Binder design against a UspA domain-containing protein

A tryptophan on a helix was the most distinctive residue of this site, lying near a strand whose edge was open for backbone pairing. The target was a UspA domain-containing protein from a Clostridiaceae bacterium, and the binder was an 83-residue minibinder. Structures and outcomes alike came from computer prediction, with nothing measured in a lab.

Target sequence: MKTRKQERKKTVLVWVTNPDACQSIVSAGRKLADDNKVELVIVSIQGSIKGDWNNRASDLKKLSEAAKSADAELTVVYSDDMYEAAHDTIKRFKPMIMVTGLPGNLGAGSFLEQIMNMAPGVPIYSVDMKENMKRLDTISLRIS

Starting binder: KFKLRIDFSELLKNMNKLLKKKGTELSEEEVKEMKQFLKFAIEELEEYIKSGEDDDETEETLEMAKKVYKKVKKKNKKAKKKQ

At the start, binder residues 3 to 7 paired as a strand with target residues 72 to 78. Two binder helices gathered around the target's tryptophan, W53, and the second continued along the target helix to K68. All replacements below were in the binder.

Step 1 made two replacements, E to P at position 10 and E to D at position 33. E10 had hydrogen-bonded to target S48 and S79, close to the like-charged D80, while E33 lay against target W53 and bonded to N54. Predicted binding was essentially unchanged, and the start remained the running best. P10 rested on target Y78 and D33 only grazed its old partners, suggesting that the lost bonds were dispensable.

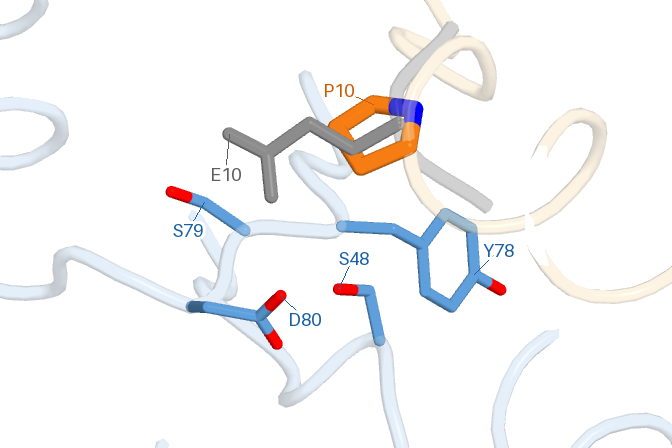
E to P at position 10, with the old side chain gray, the new one orange, and target S48, Y78, S79 and D80 blue. In every panel, a dashed line is a polar contact in that particular model; a bond that most other predictions lack is treated as absent in the text.

Step 2 changed E to A at position 10, by target S48 and S79, and F to V at position 40, where the ring had covered target L60 and K61. The pair came out ahead in the prediction and became the running best. A10 made little contact, V40 met target A57 and K61, and binder E44 reached target L60. Less repulsion from target D80 may have helped, but proline had also removed that charge without a gain, so a better fit between the helices was plausible too.

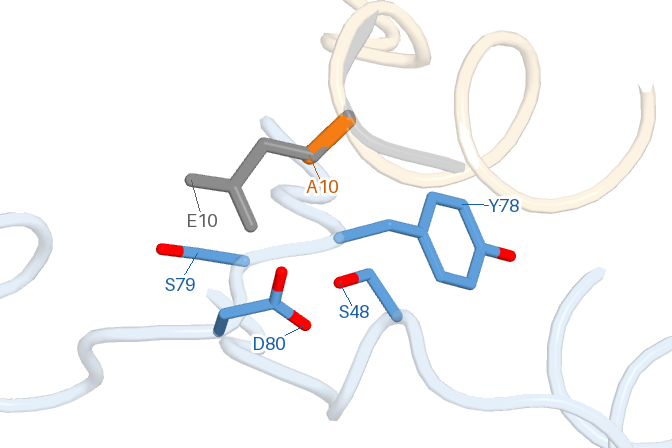
E to A at position 10, with target S48, Y78, S79 and D80.

Step 3 combined L to I at position 4, E to D at 33, F to L at 37 and E to D at 44. On the target, L4 had touched L74; E33, W53 and N54; F37, W53, R56, A57 and Y78; and E44, L60, S64 and K68. Predicted affinity was far lower, and the set was dropped. I4 and D33 kept their neighbours, but L37 traded target Y78 for L60, and D44 lost the salt bridge to target K68. Shorter reach at 37 or 44 may have been responsible.

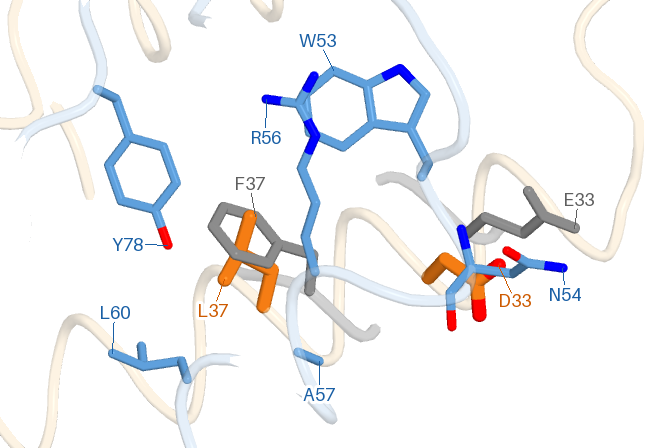
F to L at position 37 and E to D at 33, with target W53, N54, R56, A57, L60 and Y78.

Step 4 brought K to M at position 1, I to S at 6, F to M at 37 and E to H at 47. K1 had paired with the backbone of target D71, I6 had touched target L60 and Y78, F37 had spanned target W53 and Y78, and E47 had formed a salt bridge with target K68. The design ranked far worse and was discarded. S6 lost both hydrophobic contacts, M37 missed Y78, and K68 was left with a hydrogen bond from H47 in place of its salt bridges. A thinner hydrophobic centre was a likely cause, though no replacement was isolated.

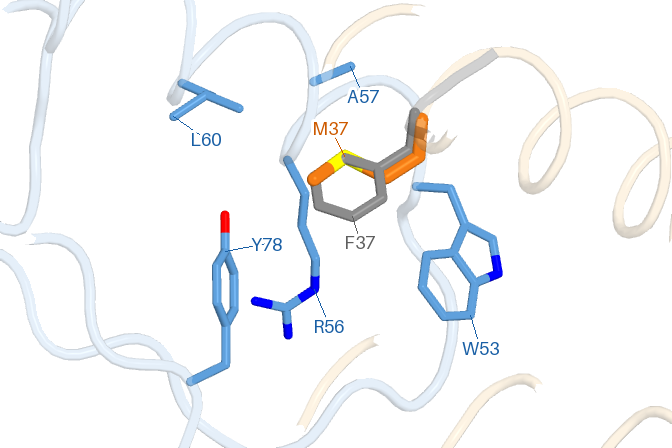
F to M at position 37, with target W53, R56, A57, L60 and Y78.

Step 5 tried D to E at position 7 and E to N at 33. D7 had bonded through its backbone to target V76 and Y78 and leaned on V77, while E33 bonded to target N54. The prediction was about level, so the running best stood. Both new residues kept those contacts, and E7 added a salt bridge to target R92, perhaps too exposed to water to count for much.

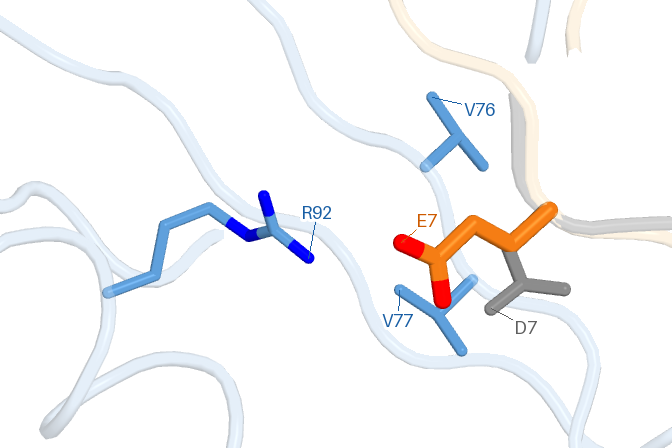
D to E at position 7, with target V76, V77 and R92.

In step 6, F to E at position 2 accompanied D to M at 7. F2 had lain against target A67 and K68, and D7 against target V77. Predicted binding was greatly reduced, and neither was kept. M7 preserved its strand contacts, but E2 lost A67, and backbone bonds to target D71 and A72 disappeared. A charge probably substituted poorly for the ring on this small nonpolar patch.

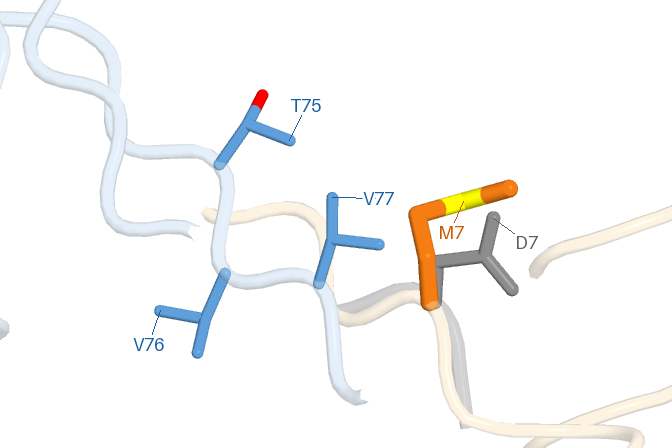
D to M at position 7, with target T75, V76 and V77.

Step 7 joined D to E at position 7, F to M at 8, M to I at 15 and I to L at 49. The first three had touched target V77, Y78 and W53 respectively, while binder I49 had no lasting target contact. This design outperformed the running best in silico and replaced it. The new residues kept the same partners, and binder R5 regained a contact with target T75. The contacts did little to explain the gain, which belonged to the whole set.

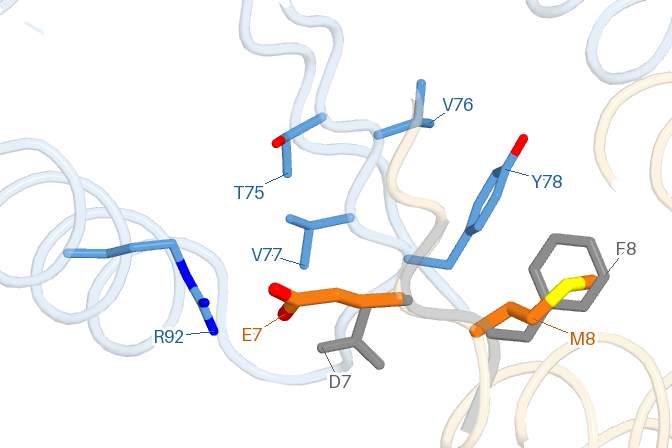
D to E at position 7 and F to M at 8, with target T75, V76, V77, Y78 and R92.

Step 8 introduced A to V at position 41, which had just brushed target L60, and K to D at 70, off the interface. Predicted affinity stayed about the same, and neither was adopted. V41 made fuller contact with L60, so extra bulk there appeared tolerable but unnecessary.

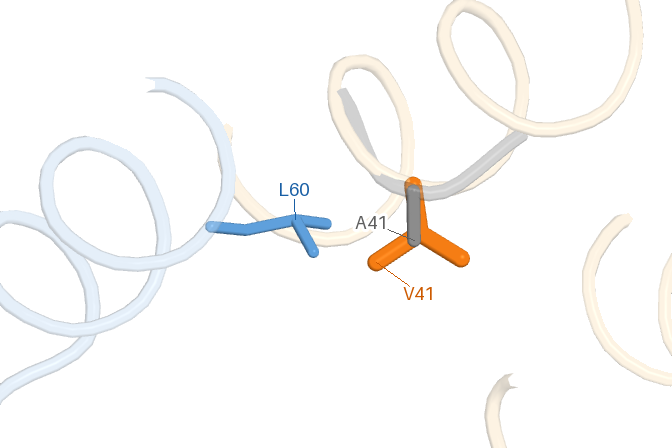
A to V at position 41, with target L60.

Step 9 changed N to H at position 14 and Q to N at 36. N14 had hydrogen-bonded to target S48 and D80, and Q36 had no regular target partner. The design ranked alongside the running best, which stayed. H14 rested on target K50 instead, possibly offsetting the lost bonds, and N36 skimmed target N54 and A57.

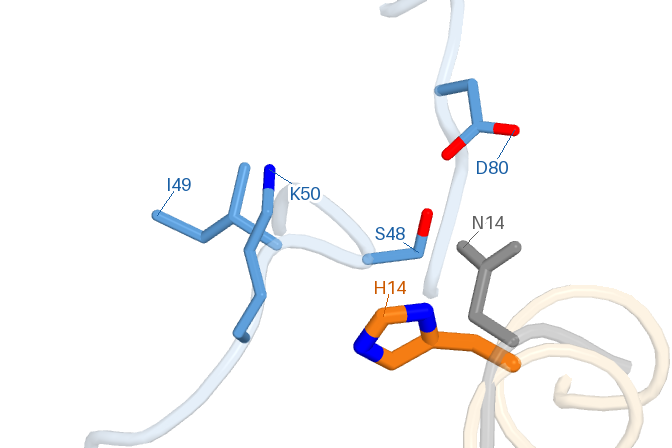
N to H at position 14, with target S48, I49, K50 and D80.

Step 10 combined K to E at position 3, E to L at 33, E to S at 44 and E to Y at 57. On the target, the K3 side chain had touched E73; E33, W53 and N54; E44, L60, S64 and K68; and E57, faintly, R92. Predicted binding hardly moved, and the set was left behind. E3 kept its backbone pairing despite the like charge of E73, L33 kept its neighbours, S44 lost the salt bridge, and Y57 made no lasting contact. Unless other changes compensated, the bridge from 44 was optional, which pointed more toward position 37 in step 3.

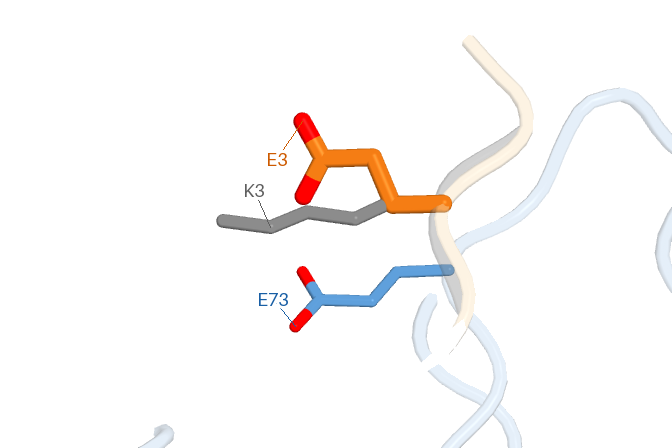
K to E at position 3, with target E73.

Step 11 paired E to V at position 7, beside target V77, with L to G at 11, where leucine had nestled among target S48, W53 and Y78. It came out behind in the prediction and was dropped. V7 held the strand contacts, whereas G11 scarcely reached the target and binder N14 shifted from target S48 to target I49. Glycine probably left a gap and may have loosened its helix.

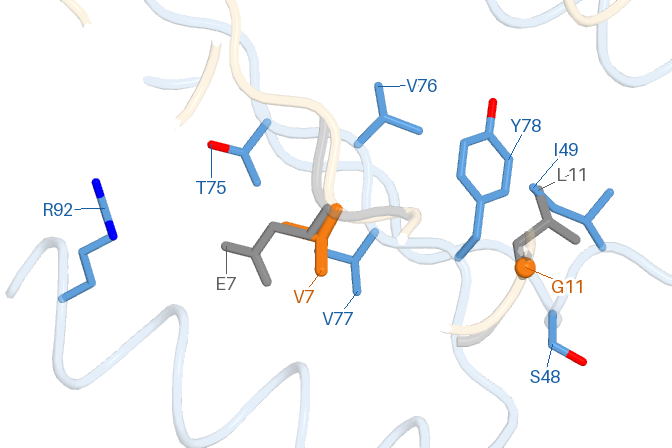
E to V at position 7 and L to G at 11, with target residues including S48, I49, V77 and Y78.

Step 12 altered both ends, with K to G at position 1 and Q to N at 83. Only K1 had held the target, through the backbone of D71. Predicted affinity was similar, leaving the running best in place. G1 lost that bond and N83 stayed off the interface, suggesting that the tips contributed little.

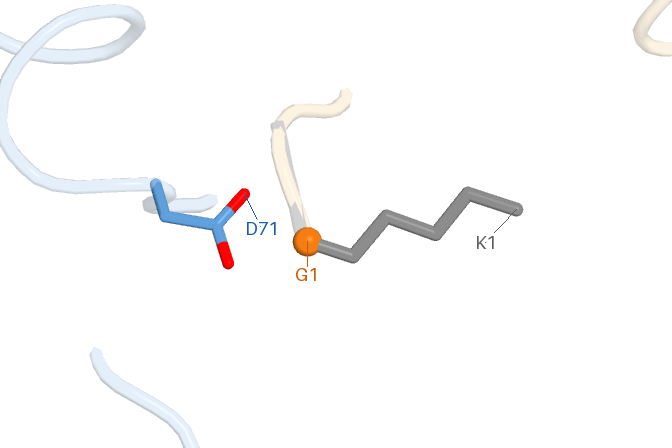
K to G at position 1, with target D71.

Step 13 put K to G at position 1 together with N to H at 14, replacing the partners of target D71 and of target S48 and D80. The ranking was much the same, and neither was kept. H14 lay against target I49 and K50, while the backbone bonds from position 1 to target D71 and from K3 to target A72 were lost. This end of the pairing could apparently fray at little cost.

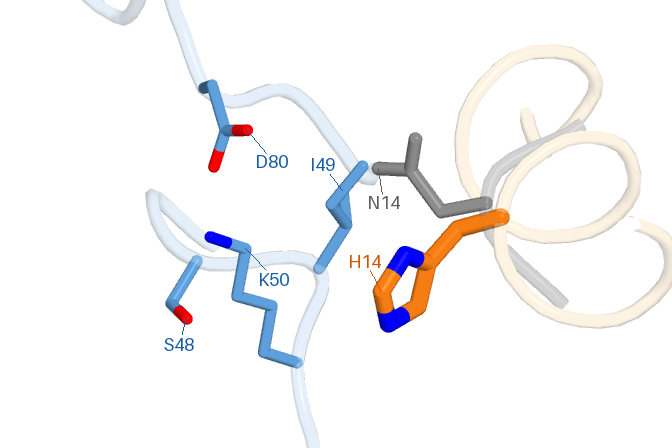
N to H at position 14, beside target S48, I49, K50 and D80.

Step 14 made F to L at position 2, on target A67 and K68, and M to Y at 34, on target W53. The design underperformed in silico and was set aside. Y34 still touched W53, but L2 lost A67, and backbone bonds to target D71 and A72 went too. Since similar fraying was tolerated in step 13, the missing ring seemed the likelier cause, although Y34 could have contributed.

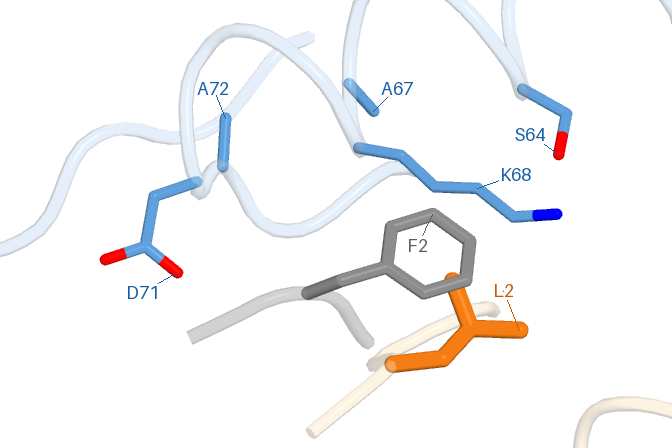
F to L at position 2, with target S64, A67, K68, D71 and A72.

Step 15 coupled S to G at position 9, which had no stable target contact, with N to H at 14, the partner of target S48 and D80. Predicted binding was about unchanged, and the running best remained. G9 stayed clear of the interface, and H14 settled against target I49 and K50, again seemingly an even trade of hydrogen bonds for packing.

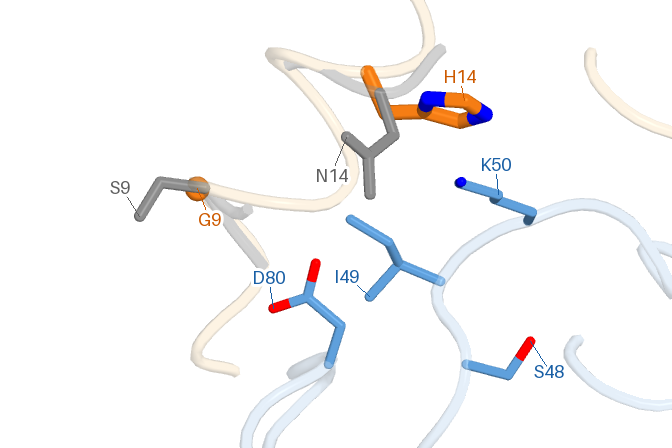
N to H at position 14 and S to G at 9, with target S48, I49, K50 and D80.

Step 16 tried K to G at position 1, next to target D71, with K to Y at 21, off the interface. It came out roughly even in the prediction and was not adopted. G1 lost the backbone bond, Y21 found no target partner, and binder L18 met target K50, all apparently minor changes at the rim.

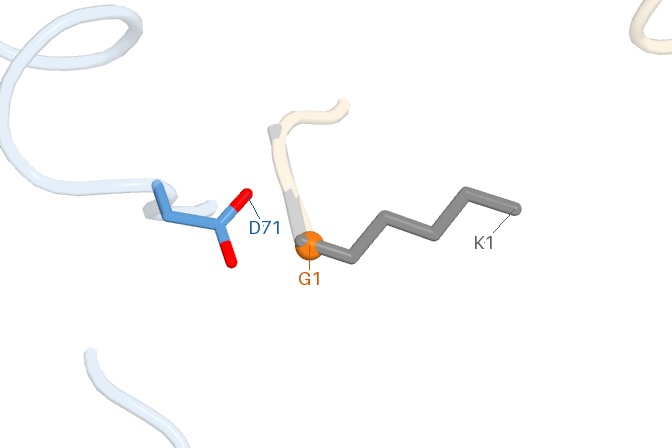
K to G at position 1, beside target D71.

The best design overall came from step 7 and ranked better than the start. It carried D to E at position 7, F to M at 8, E to A at 10, M to I at 15, F to V at 40 and I to L at 49.

Final binder: KFKLRIEMSALLKNINKLLKKKGTELSEEEVKEMKQFLKVAIEELEEYLKSGEDDDETEETLEMAKKVYKKVKKKNKKAKKKQ

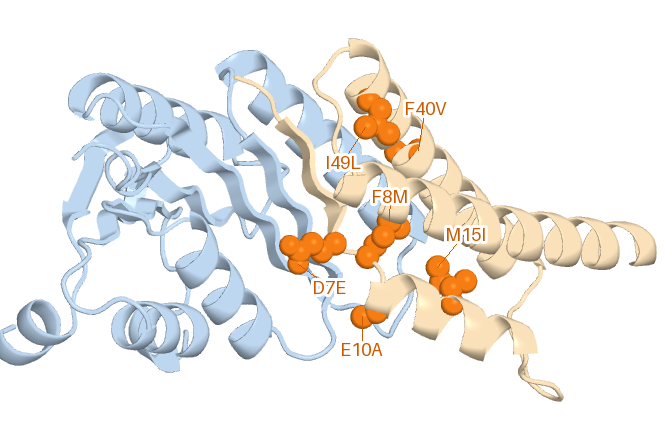
The whole final complex, with the target pale blue, the binder pale orange and side chains that differ from the start as orange spheres.

For this target, the predictions favored a binder strand paired with target L74, V76 and Y78, backed by hydrophobic side chains. These were F at position 2 on target A67 and K68, I at 6 on target L60 and Y78, and L at 11 and F at 37 each spanning target W53 and Y78. Every design that made one of them smaller, polar or nonaromatic ranked worse, though always alongside other replacements. The predictions also favored A at 10 with V at 40, and E at 7, M at 8, I at 15 and L at 49 as a group. Polar contacts from positions 1, 14, 33 and 44 looked negotiable, and an added salt bridge to target R92 brought no evident gain. The changes to avoid were removing the rings at 2 and 37, putting a small polar residue at 6, and emptying position 11.